# Nanobody design against a Grh/CP2 DNA-binding domain

The target was the Grh/CP2 DB domain-containing protein of jawed vertebrates (Gnathostomata), possibly just one domain of it.

Target sequence: MVRPRLTIYVCQESQQVRDPQHEHEDGDGSSGTFFVYHAVYLEELTAAELMEKLAQLFRVPAQQIQQIYKQGPTGIHVLVSDEMIQNFQDESCFVLDTMKAESNDSYHIILK

Starting nanobody: EVQLVESGGGLVQAGGSLRLSCVASGINVNFNFAAWYRQPPGNERDWVATILNDITLYADSVKGRFTVSRDNAKNTLYLQMNSLEPEDTATYYCWDMNNQIWGQGTLVTVSS

Here is the predicted structure of the unmutated complex.
């Protein structure tokens, strides 16, 4: 079995409404939809590879992704370069968000 | 067990309109990241449209004619198809990213 050079886990953004006055015990239906993490296996560790694999996950053509950003602790967006991917910790978890790009029919992916 | 069920397909004359629906069976899917594909007779499945939160994306062949939308209160994804052409004849499938599942498909036939 060939091991990938890097594994990350991604899921779509979770929509969770927390209200302390209405918080129930952990149970069915109180917090909304359960969101699933999906594994992305990287071999080349390039932004192009990540774009292609995320496009496959979304079921859209990869050319629709213009850039990938990482959201930092202060809320700023940092461009995800090849070098940054090479320094991701293995098995890191990200929540995916998107932002419309200036080009028609393109978007940016935001890793949170 | 989650299943997606498309409906609204049928026979329509060129220039006509149809609205397709995709409803999750058994649970709320929350179509935040979802897509429509179509498979013309004897051909591969082609990308049609994608919804990513507030962003909508379309294949060039359907831009200006098709509109993807959702109503999460009804657990439903929609595809509004206007100005239909015979080349739009296909089985249309919805797809949900969270669960990584396809619907069963609904046939659209556009006659000249």
């Amino acid at each position: 079995m060939v091991r990938p050079r890097l594994t990350i886990y991604v899921c779509q953004e979770s929509q969770q409404v927390r209200d302390p006055q209405h918080e129930h015990e952990d149970g069915d239906g109180s917090s909304g939809t359960f969101f699933v993490y999906h594994a992305v296996y990287l071999e080349e560790l390039t932004a192009a590879e990540l774009m292609e694999k995320l496009a496959q996950l979304f079921r859209v053509p990869a050319q629709q992704i213009q850039q990938i950003y990482k959201q930092g602790p202060t809320g700023i967006h940092v461009l995800v370069s090849d070098e940054m991917i090479q320094n991701f910790q293995d098995e890191s978890c990200f929540v995916l968000d998107t932002m419309k790009a200036e080009s028609n029919d393109s978007y940016h992916i935001i890793l949170k | 067990e989650v299943q997606l069920v498309e409906s609204g397909g049928g026979l329509v004359q060129a220039g006509g309109s149809l609205r397709l629906s995709c409803v999750a069976s058994g649970i709320n899917v929350n179509f935040n990241f979802a897509a429509w594909y179509r498979q013309p007779p004897g051909n591969e499945r082609d990308w049609v449209a994608t919804i990513l939160n507030d962003i909508t994306l379309y294949a060039d062949s359907v831009k200006g004619r098709f509109t993807v939308s959702r109503d999460n209160a009804k657990n439903t994804l929609y595809l509004q198809m206007n100005s239909l052409e015979p080349e739009d004849t296909a089985t249309y499938y919805c797809w949900d990213m969270n669960n990584q599942i396809w619907g069963q498909g609904t046939l659209v036939t556009v006659s000249s």

The site included helix residues Leu57 and Phe58, strand residues His38, Leu96 to Lys100 and Tyr107, and loops around Gln12, Phe35 and Val60. Numbering is sequential along each chain, without an antibody scheme.

All structures and binding effects here were computed, and experiments would be needed to confirm them. Every mutation was made in the nanobody, and each mutant was built on and compared with the best design so far, called the template.

## 1. Positions 30 and 52

Asparagine 30 to tyrosine was paired with leucine 52 to phenylalanine. Asn30 in CDR1 had grazed the target's loops, while Leu52 in CDR2 lay against target Phe58, Thr98 and Tyr107. In the prediction, the pair appeared to compromise binding. Tyr30 reached target Gln16 and Phe52 added Val60, so the contacts did not explain the loss.

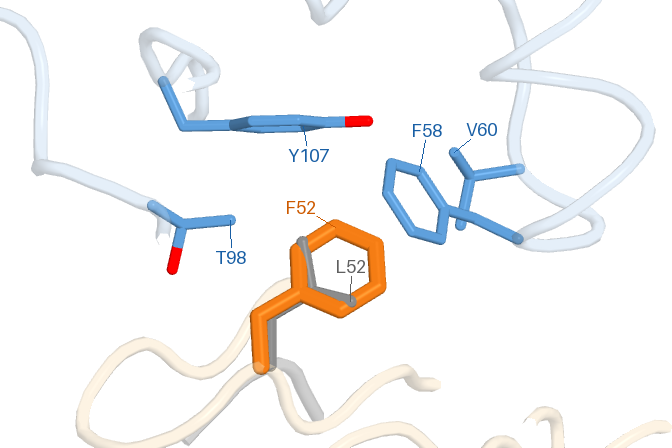
Leucine 52 to phenylalanine beside target Phe58, Val60, Thr98 and Tyr107, with the old side chain gray, the new one orange and the target blue. Throughout, dashed lines are the polar contacts of just the one model drawn; the text counts only contacts that most of the models share.

## 2. Positions 52 and 55

This mutant combined leucine 52 to asparagine with isoleucine 55 to lysine. Ile55 had rested on the target strand from Thr98 to Lys100, near Leu52's patch. The predicted verdict was much worse binding. No reliable complex emerged, perhaps because polar groups replaced two hydrophobic contacts and put a positive charge near target Lys100.

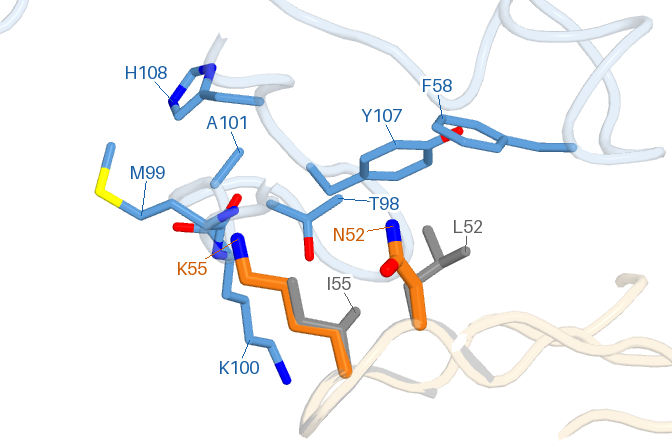
Leucine 52 to asparagine and isoleucine 55 to lysine, laid onto the template's pose near target Phe58, Thr98, Lys100 and Tyr107.

## 3. Positions 33 and 97

Phenylalanine 33 to tyrosine came with methionine 97 to leucine. Phe33 had touched target Gln12, Phe58 and Thr98; Met97 in CDR3 met target Leu57 and Phe58, with its backbone bonded to His38. The modelled complex was likely looser than the template's. The nanobody shifted, losing those Thr98 and His38 contacts and Asn98's hydrogen bonds to target Phe34 and Val36. An added hydroxyl or a branched side chain may have fitted poorly.

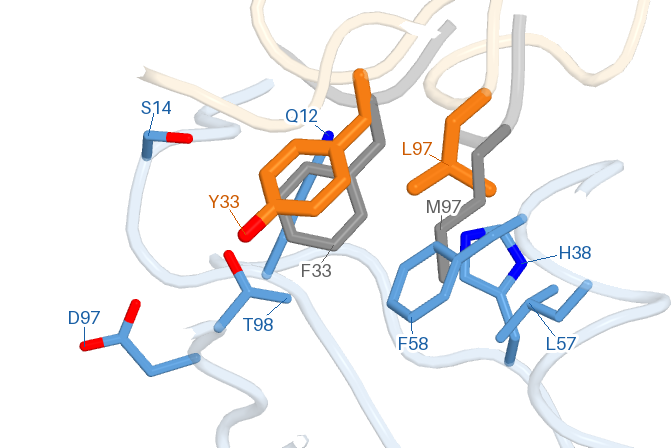
Phenylalanine 33 to tyrosine and methionine 97 to leucine near target Gln12, His38, Leu57 and Phe58.

## 4. Positions 29 and 30

The mutations were valine 29 to isoleucine and asparagine 30 to threonine. Both original residues had only brushed the target, around Thr33. Against the template, the mutant was predicted to bind worse. Ile29 made no lasting contact, Thr30 grazed target Gln15, and Asn98 lost its bond to target Val36, suggesting an indirect effect.

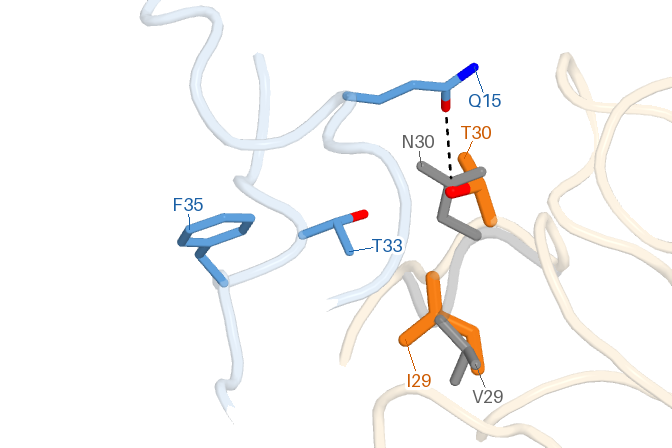
Valine 29 to isoleucine and asparagine 30 to threonine near target Gln15, Thr33 and Phe35.

## 5. Positions 55 and 100

Isoleucine 55 to glutamine accompanied glutamine 100 to tyrosine. Ile55 had covered target Thr98 to Lys100, while Gln100 touched target His38 and bonded to the target's Leu57 backbone. The computation suggested severely compromised binding. Placement became uncertain, possibly through polarity at 55 or bulk at 100.

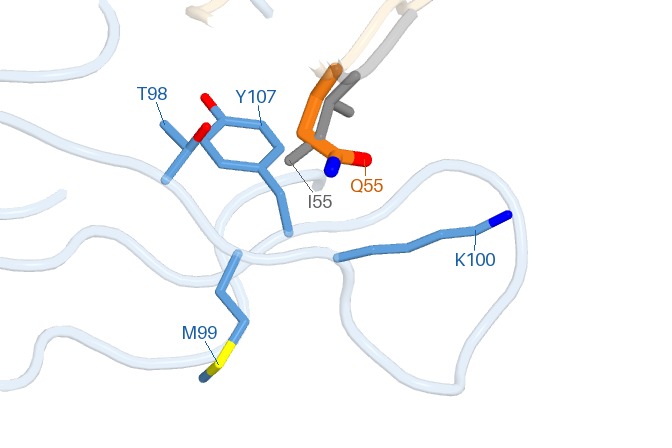
Isoleucine 55 to glutamine beside target Thr98, Met99, Lys100 and Tyr107.

## 6. Positions 29 and 55

Valine 29 to asparagine was paired with isoleucine 55 to valine. Val29 had skimmed target Thr33, and Ile55 lay along the Thr98 strand. The computed verdict was improved binding, and this mutant became the template. Asn29 had no stable contact, but Val55 kept the strand and added target Tyr107. Asn30 and Asn32 gained hydrogen bonds to target Gln12 and Glu13, and Phe33 reached target Leu96. The shorter valine may have allowed closer seating, though neither mutation was tested alone.

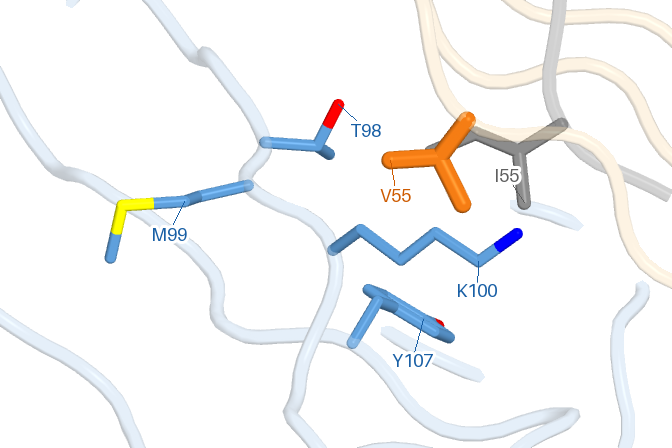
Isoleucine 55 to valine beside target Thr98, Met99, Lys100 and Tyr107.

## 7. Positions 33 and 57

This mutant carried phenylalanine 33 to arginine and leucine 57 to asparagine. Phe33 had sat among target Gln12, Phe58, Leu96 and Thr98, and the nanobody's Leu57 against target Tyr107. The complex was expected to be far looser than the template's. It could not be modelled reliably, plausibly because charged and polar groups now faced hydrophobic surfaces.

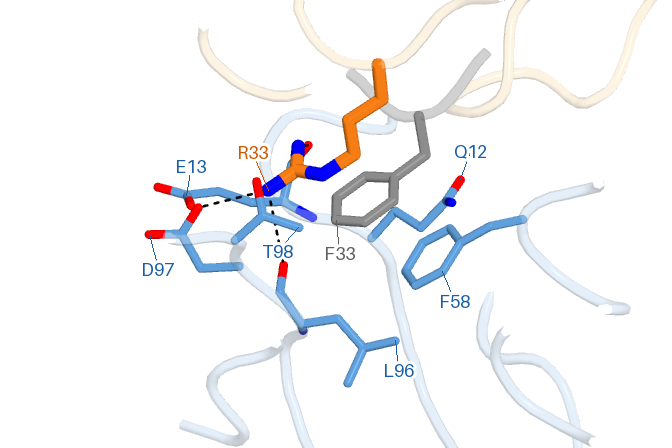
Phenylalanine 33 to arginine near target Gln12, Phe58, Leu96 and Thr98.

## 8. Positions 30 and 32

Asparagine 30 to aspartate came with asparagine 32 to lysine. Asn30 had touched target Phe35 and bonded through its backbone to Gln12; Asn32 bonded to target Glu13. Predicted binding was worse than the template's. Asp30 bonded to Gln12 but left Phe35, and Lys32 formed a salt bridge with Glu13. That bridge may not have repaid the cost of stripping water from the charges.

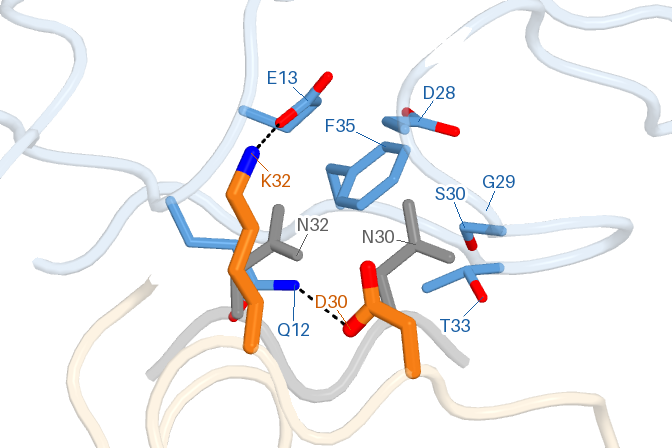
Asparagine 30 to aspartate and asparagine 32 to lysine near target Gln12, Glu13 and Phe35.

## 9. Positions 52 and 58

Leucine 52 to glutamine accompanied tyrosine 58 to phenylalanine. Leu52 had contacted target Phe58, Thr98 and Tyr107, while Tyr58 only skimmed target Gln64. In the model, binding appeared badly compromised. No dependable arrangement emerged, and an amide between the target's aromatic rings seemed the likelier cause.

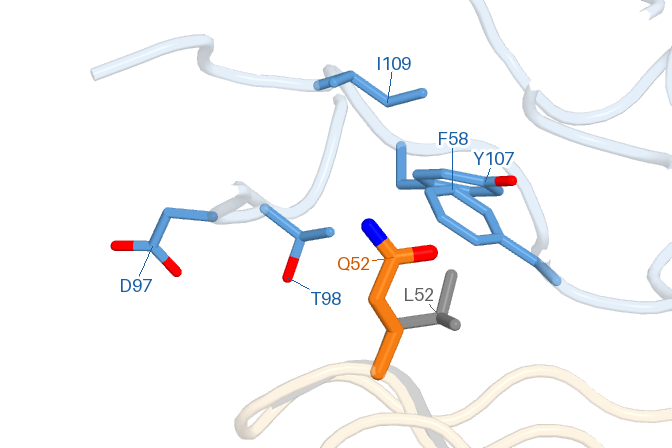
Leucine 52 to glutamine, laid onto the template's pose near target Phe58, Thr98 and Tyr107.

## 10. Positions 52 and 55

The mutations were leucine 52 to isoleucine and valine 55 to isoleucine. Both template residues had touched target Thr98 and Tyr107. The predicted verdict was much worse binding. Ile52 lost target Phe58 and the backbone bond to Thr98, Ile55 lost Tyr107, and CDR1 lost its bonds to target Gln12 and Glu13. Shape evidently mattered as well as hydrophobicity.

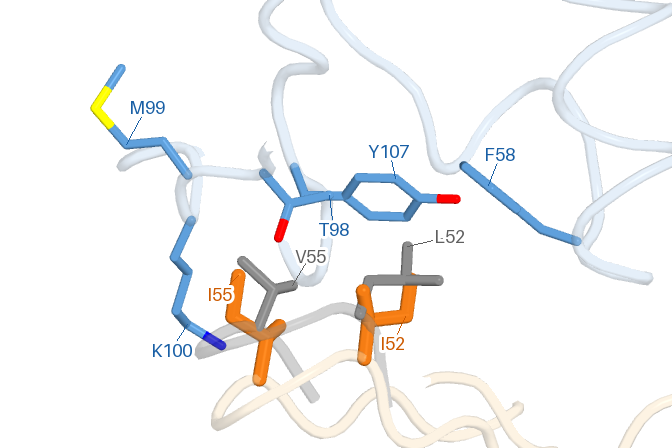
Leucine 52 and valine 55, each changed to isoleucine, near target Phe58, Thr98 and Tyr107.

## 11. Positions 26 and 32

Glycine 26 to serine was paired with asparagine 32 to valine. Gly26 had no regular partner, while Asn32 bonded to target Glu13. The modelled complex was likely looser than the template's. Ser26 stayed clear, and Val32 met target Gln12 and Gln15. Phe33 gained a backbone bond to Gln12, but that probably did not offset losing the Glu13 bond and Asn30's contacts.

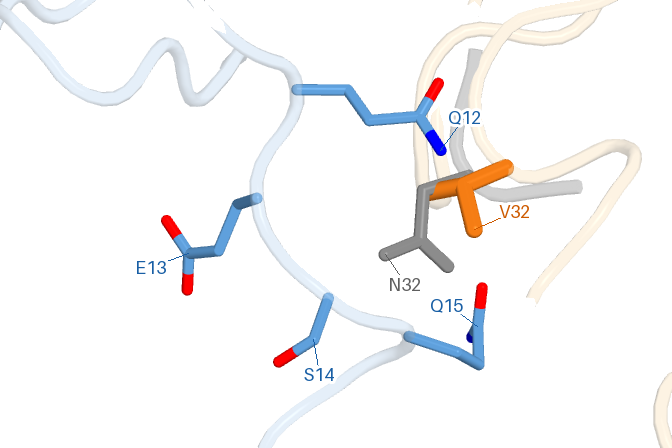
Asparagine 32 to valine near target Gln12, Glu13 and Gln15.

## 12. Positions 28 and 55

Asparagine 28 to glutamine came with valine 55 to serine. Asn28 had grazed target Thr33, and Val55 covered target Thr98 to Lys100 and Tyr107. The mutant was predicted to bind far worse than the template. Gln28 lost touch, Ser55 scarcely reached the strand, and CDR1 shed contacts. Serine was probably too small and polar.

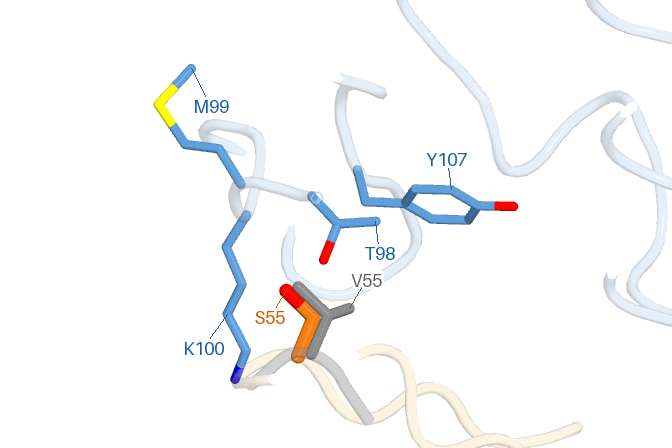
Valine 55 to serine beside target Thr98, Met99, Lys100 and Tyr107.

## 13. Positions 30 and 100

This mutant combined asparagine 30 to histidine with glutamine 100 to serine. Asn30 had engaged target Gln12 and Phe35, and Gln100 leaned on target His38. In the prediction, the pair appeared to boost binding, and both mutations entered the template. His30 kept both partners and also lay against target Glu13, hydrogen-bonding to it. Ser100 only brushed His38, and a few contacts elsewhere lapsed. Histidine's polar ring was the more apparent source of the gain, though it was not tested separately.

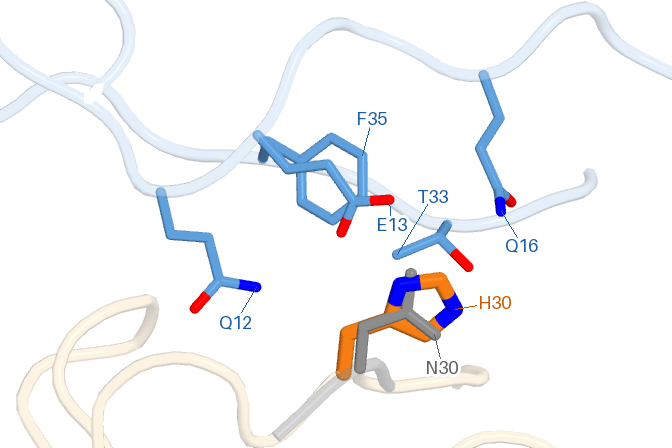
Asparagine 30 to histidine near target Gln12, Glu13 and Phe35.

## 14. Positions 53 and 97

Asparagine 53 to tyrosine accompanied methionine 97 to serine. Asn53 had hydrogen-bonded to target Asp97, while Met97 contacted target Gln12, His38, Leu57 and Phe58. The computed verdict was sharply worsened binding. Tyr53 merely rested on Asp97, and His30 lost its hydrogen bonds. Ser97 bonded to target Gln12 and the target's Leu57 backbone, apparently a poor exchange for methionine's hydrophobic bulk.

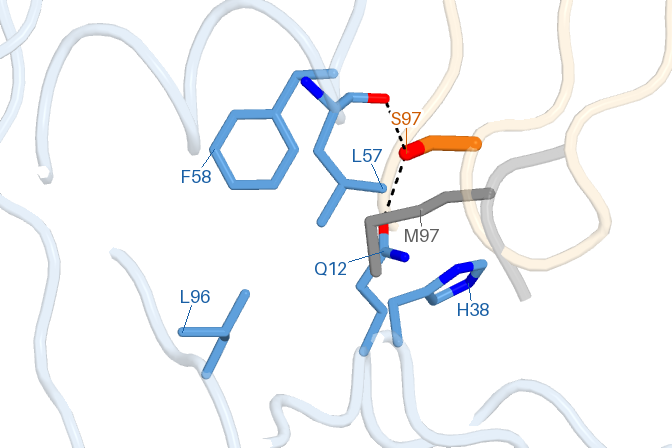
Methionine 97 to serine near target Gln12, His38, Leu57 and Phe58.

## 15. Positions 28 and 53

The mutations were asparagine 28 to serine and asparagine 53 to phenylalanine. Asn28 had skimmed target Thr33 and Phe34, and Asn53 bonded to target Asp97. The complex was expected to be looser than the template's. Ser28 stayed peripheral, and Phe53 lay against Asp97 with no way to hydrogen-bond, a plausible cause.

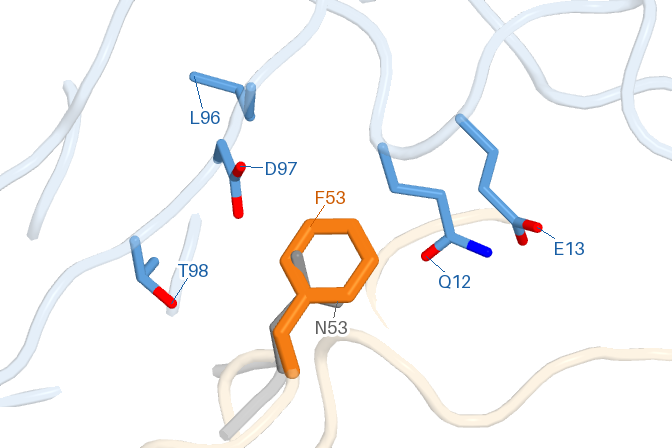
Asparagine 53 to phenylalanine near target Leu96, Asp97 and Thr98.

## 16. Positions 28 and 57

Asparagine 28 to glutamine was paired with leucine 57 to lysine. Asn28 had hardly reached the target, whereas Leu57 contacted target Val60, Asp105 and Tyr107. Predicted binding was far worse than the template's. The model found no trustworthy placement, suggesting that nearby Asp105 could not compensate for a charge against Val60 and Tyr107.

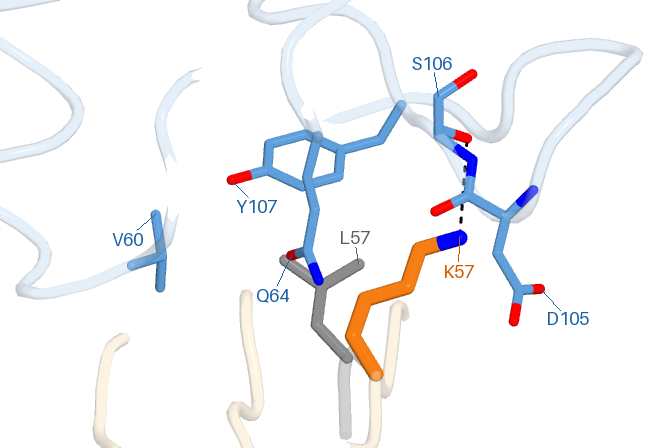
Leucine 57 to lysine near target Val60, Asp105 and Tyr107.

## 17. Positions 32 and 33

Asparagine 32 to serine came with phenylalanine 33 to histidine. Asn32 had engaged target Gln12 and Glu13, and Phe33 lay in the patch around target Phe58 and Leu96. The computation pointed to severely compromised binding. The interface was left uncertain; serine may have been too short for Glu13, or histidine too polar for the patch.

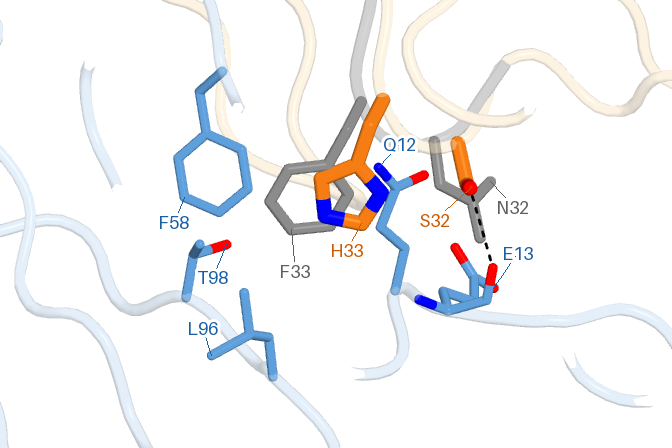
Asparagine 32 to serine and phenylalanine 33 to histidine near target Gln12, Glu13, Phe58 and Leu96.

## 18. Positions 33 and 52

This mutant carried phenylalanine 33 to tyrosine and leucine 52 to glutamate. Both original side chains had rested on target Phe58. The predicted verdict was much worse binding. No credible complex formed, probably because a hydroxyl and a negative charge faced a largely nonpolar surface.

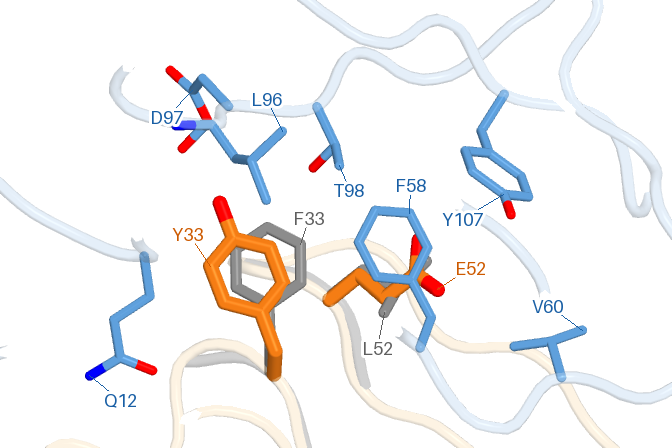
Phenylalanine 33 to tyrosine and leucine 52 to glutamate, laid onto the template's pose near target Phe58, Leu96 and Tyr107.

## 19. Positions 52 and 57

Leucine 52 to phenylalanine accompanied leucine 57 to phenylalanine. The leucines had shared target Tyr107 and touched target Phe58 and Val60, respectively. The modelled complex was likely far looser than the template's. Its arrangement was unreliable, perhaps because two rings crowded a space suited to leucines.

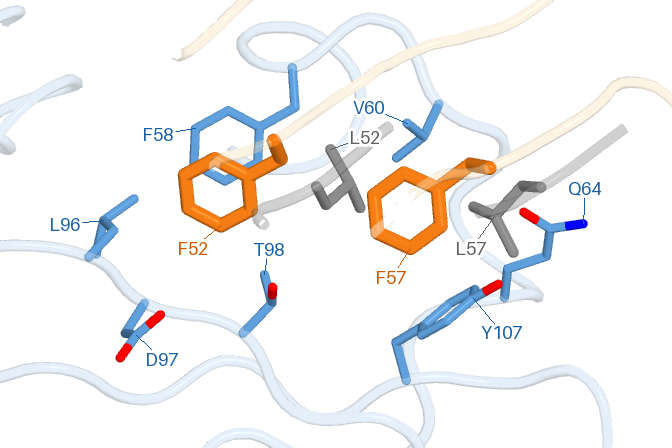
Leucines 52 and 57, each changed to phenylalanine, near target Phe58, Val60 and Tyr107.

## The best design and what the target wants

Mutant 13 was the best overall, with a confidently modelled interface and predicted binding far better than the start's. It carried valine 29 to asparagine, asparagine 30 to histidine, isoleucine 55 to valine and glutamine 100 to serine.

Final nanobody: EVQLVESGGGLVQAGGSLRLSCVASGINNHFNFAAWYRQPPGNERDWVATILNDVTLYADSVKGRFTVSRDNAKNTLYLQMNSLEPEDTATYYCWDMNNSIWGQGTLVTVSS

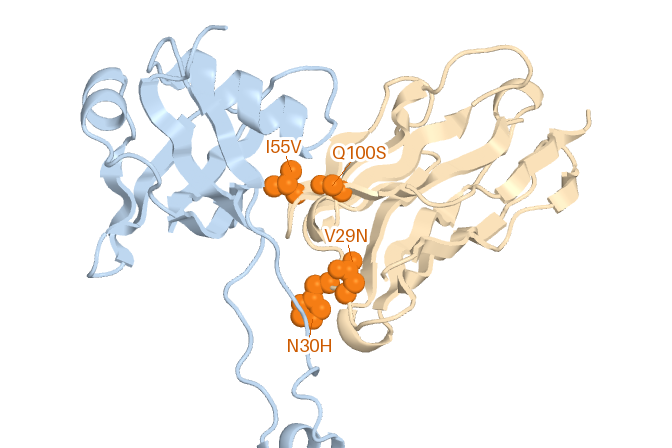
The final complex, with the target pale blue, the nanobody pale orange and side chains that differ from the start as orange spheres.

The predictions favored closely fitted hydrophobic side chains at the centre: Phe33, Leu52 and Met97 around target Phe58, Val55 on the Thr98 strand, and Leu57 against target Val60 and Tyr107.

At the rim they favored neutral hydrogen-bonding groups, with His30 and Asn32 facing target Gln12 and Glu13, and Asn53 facing target Asp97. Three unmutated residues also contributed: Asn98 bonded to the backbone of target Phe34 and Val36, Tyr37 bonded to that of target Arg59, and Lys63 formed a salt bridge with target Asp105.

Mutations always came in pairs, so individual effects remained inferences. Overall, the predictions favored avoiding polar or charged groups at the central positions, larger or differently branched replacements there, and aromatic rings at position 53.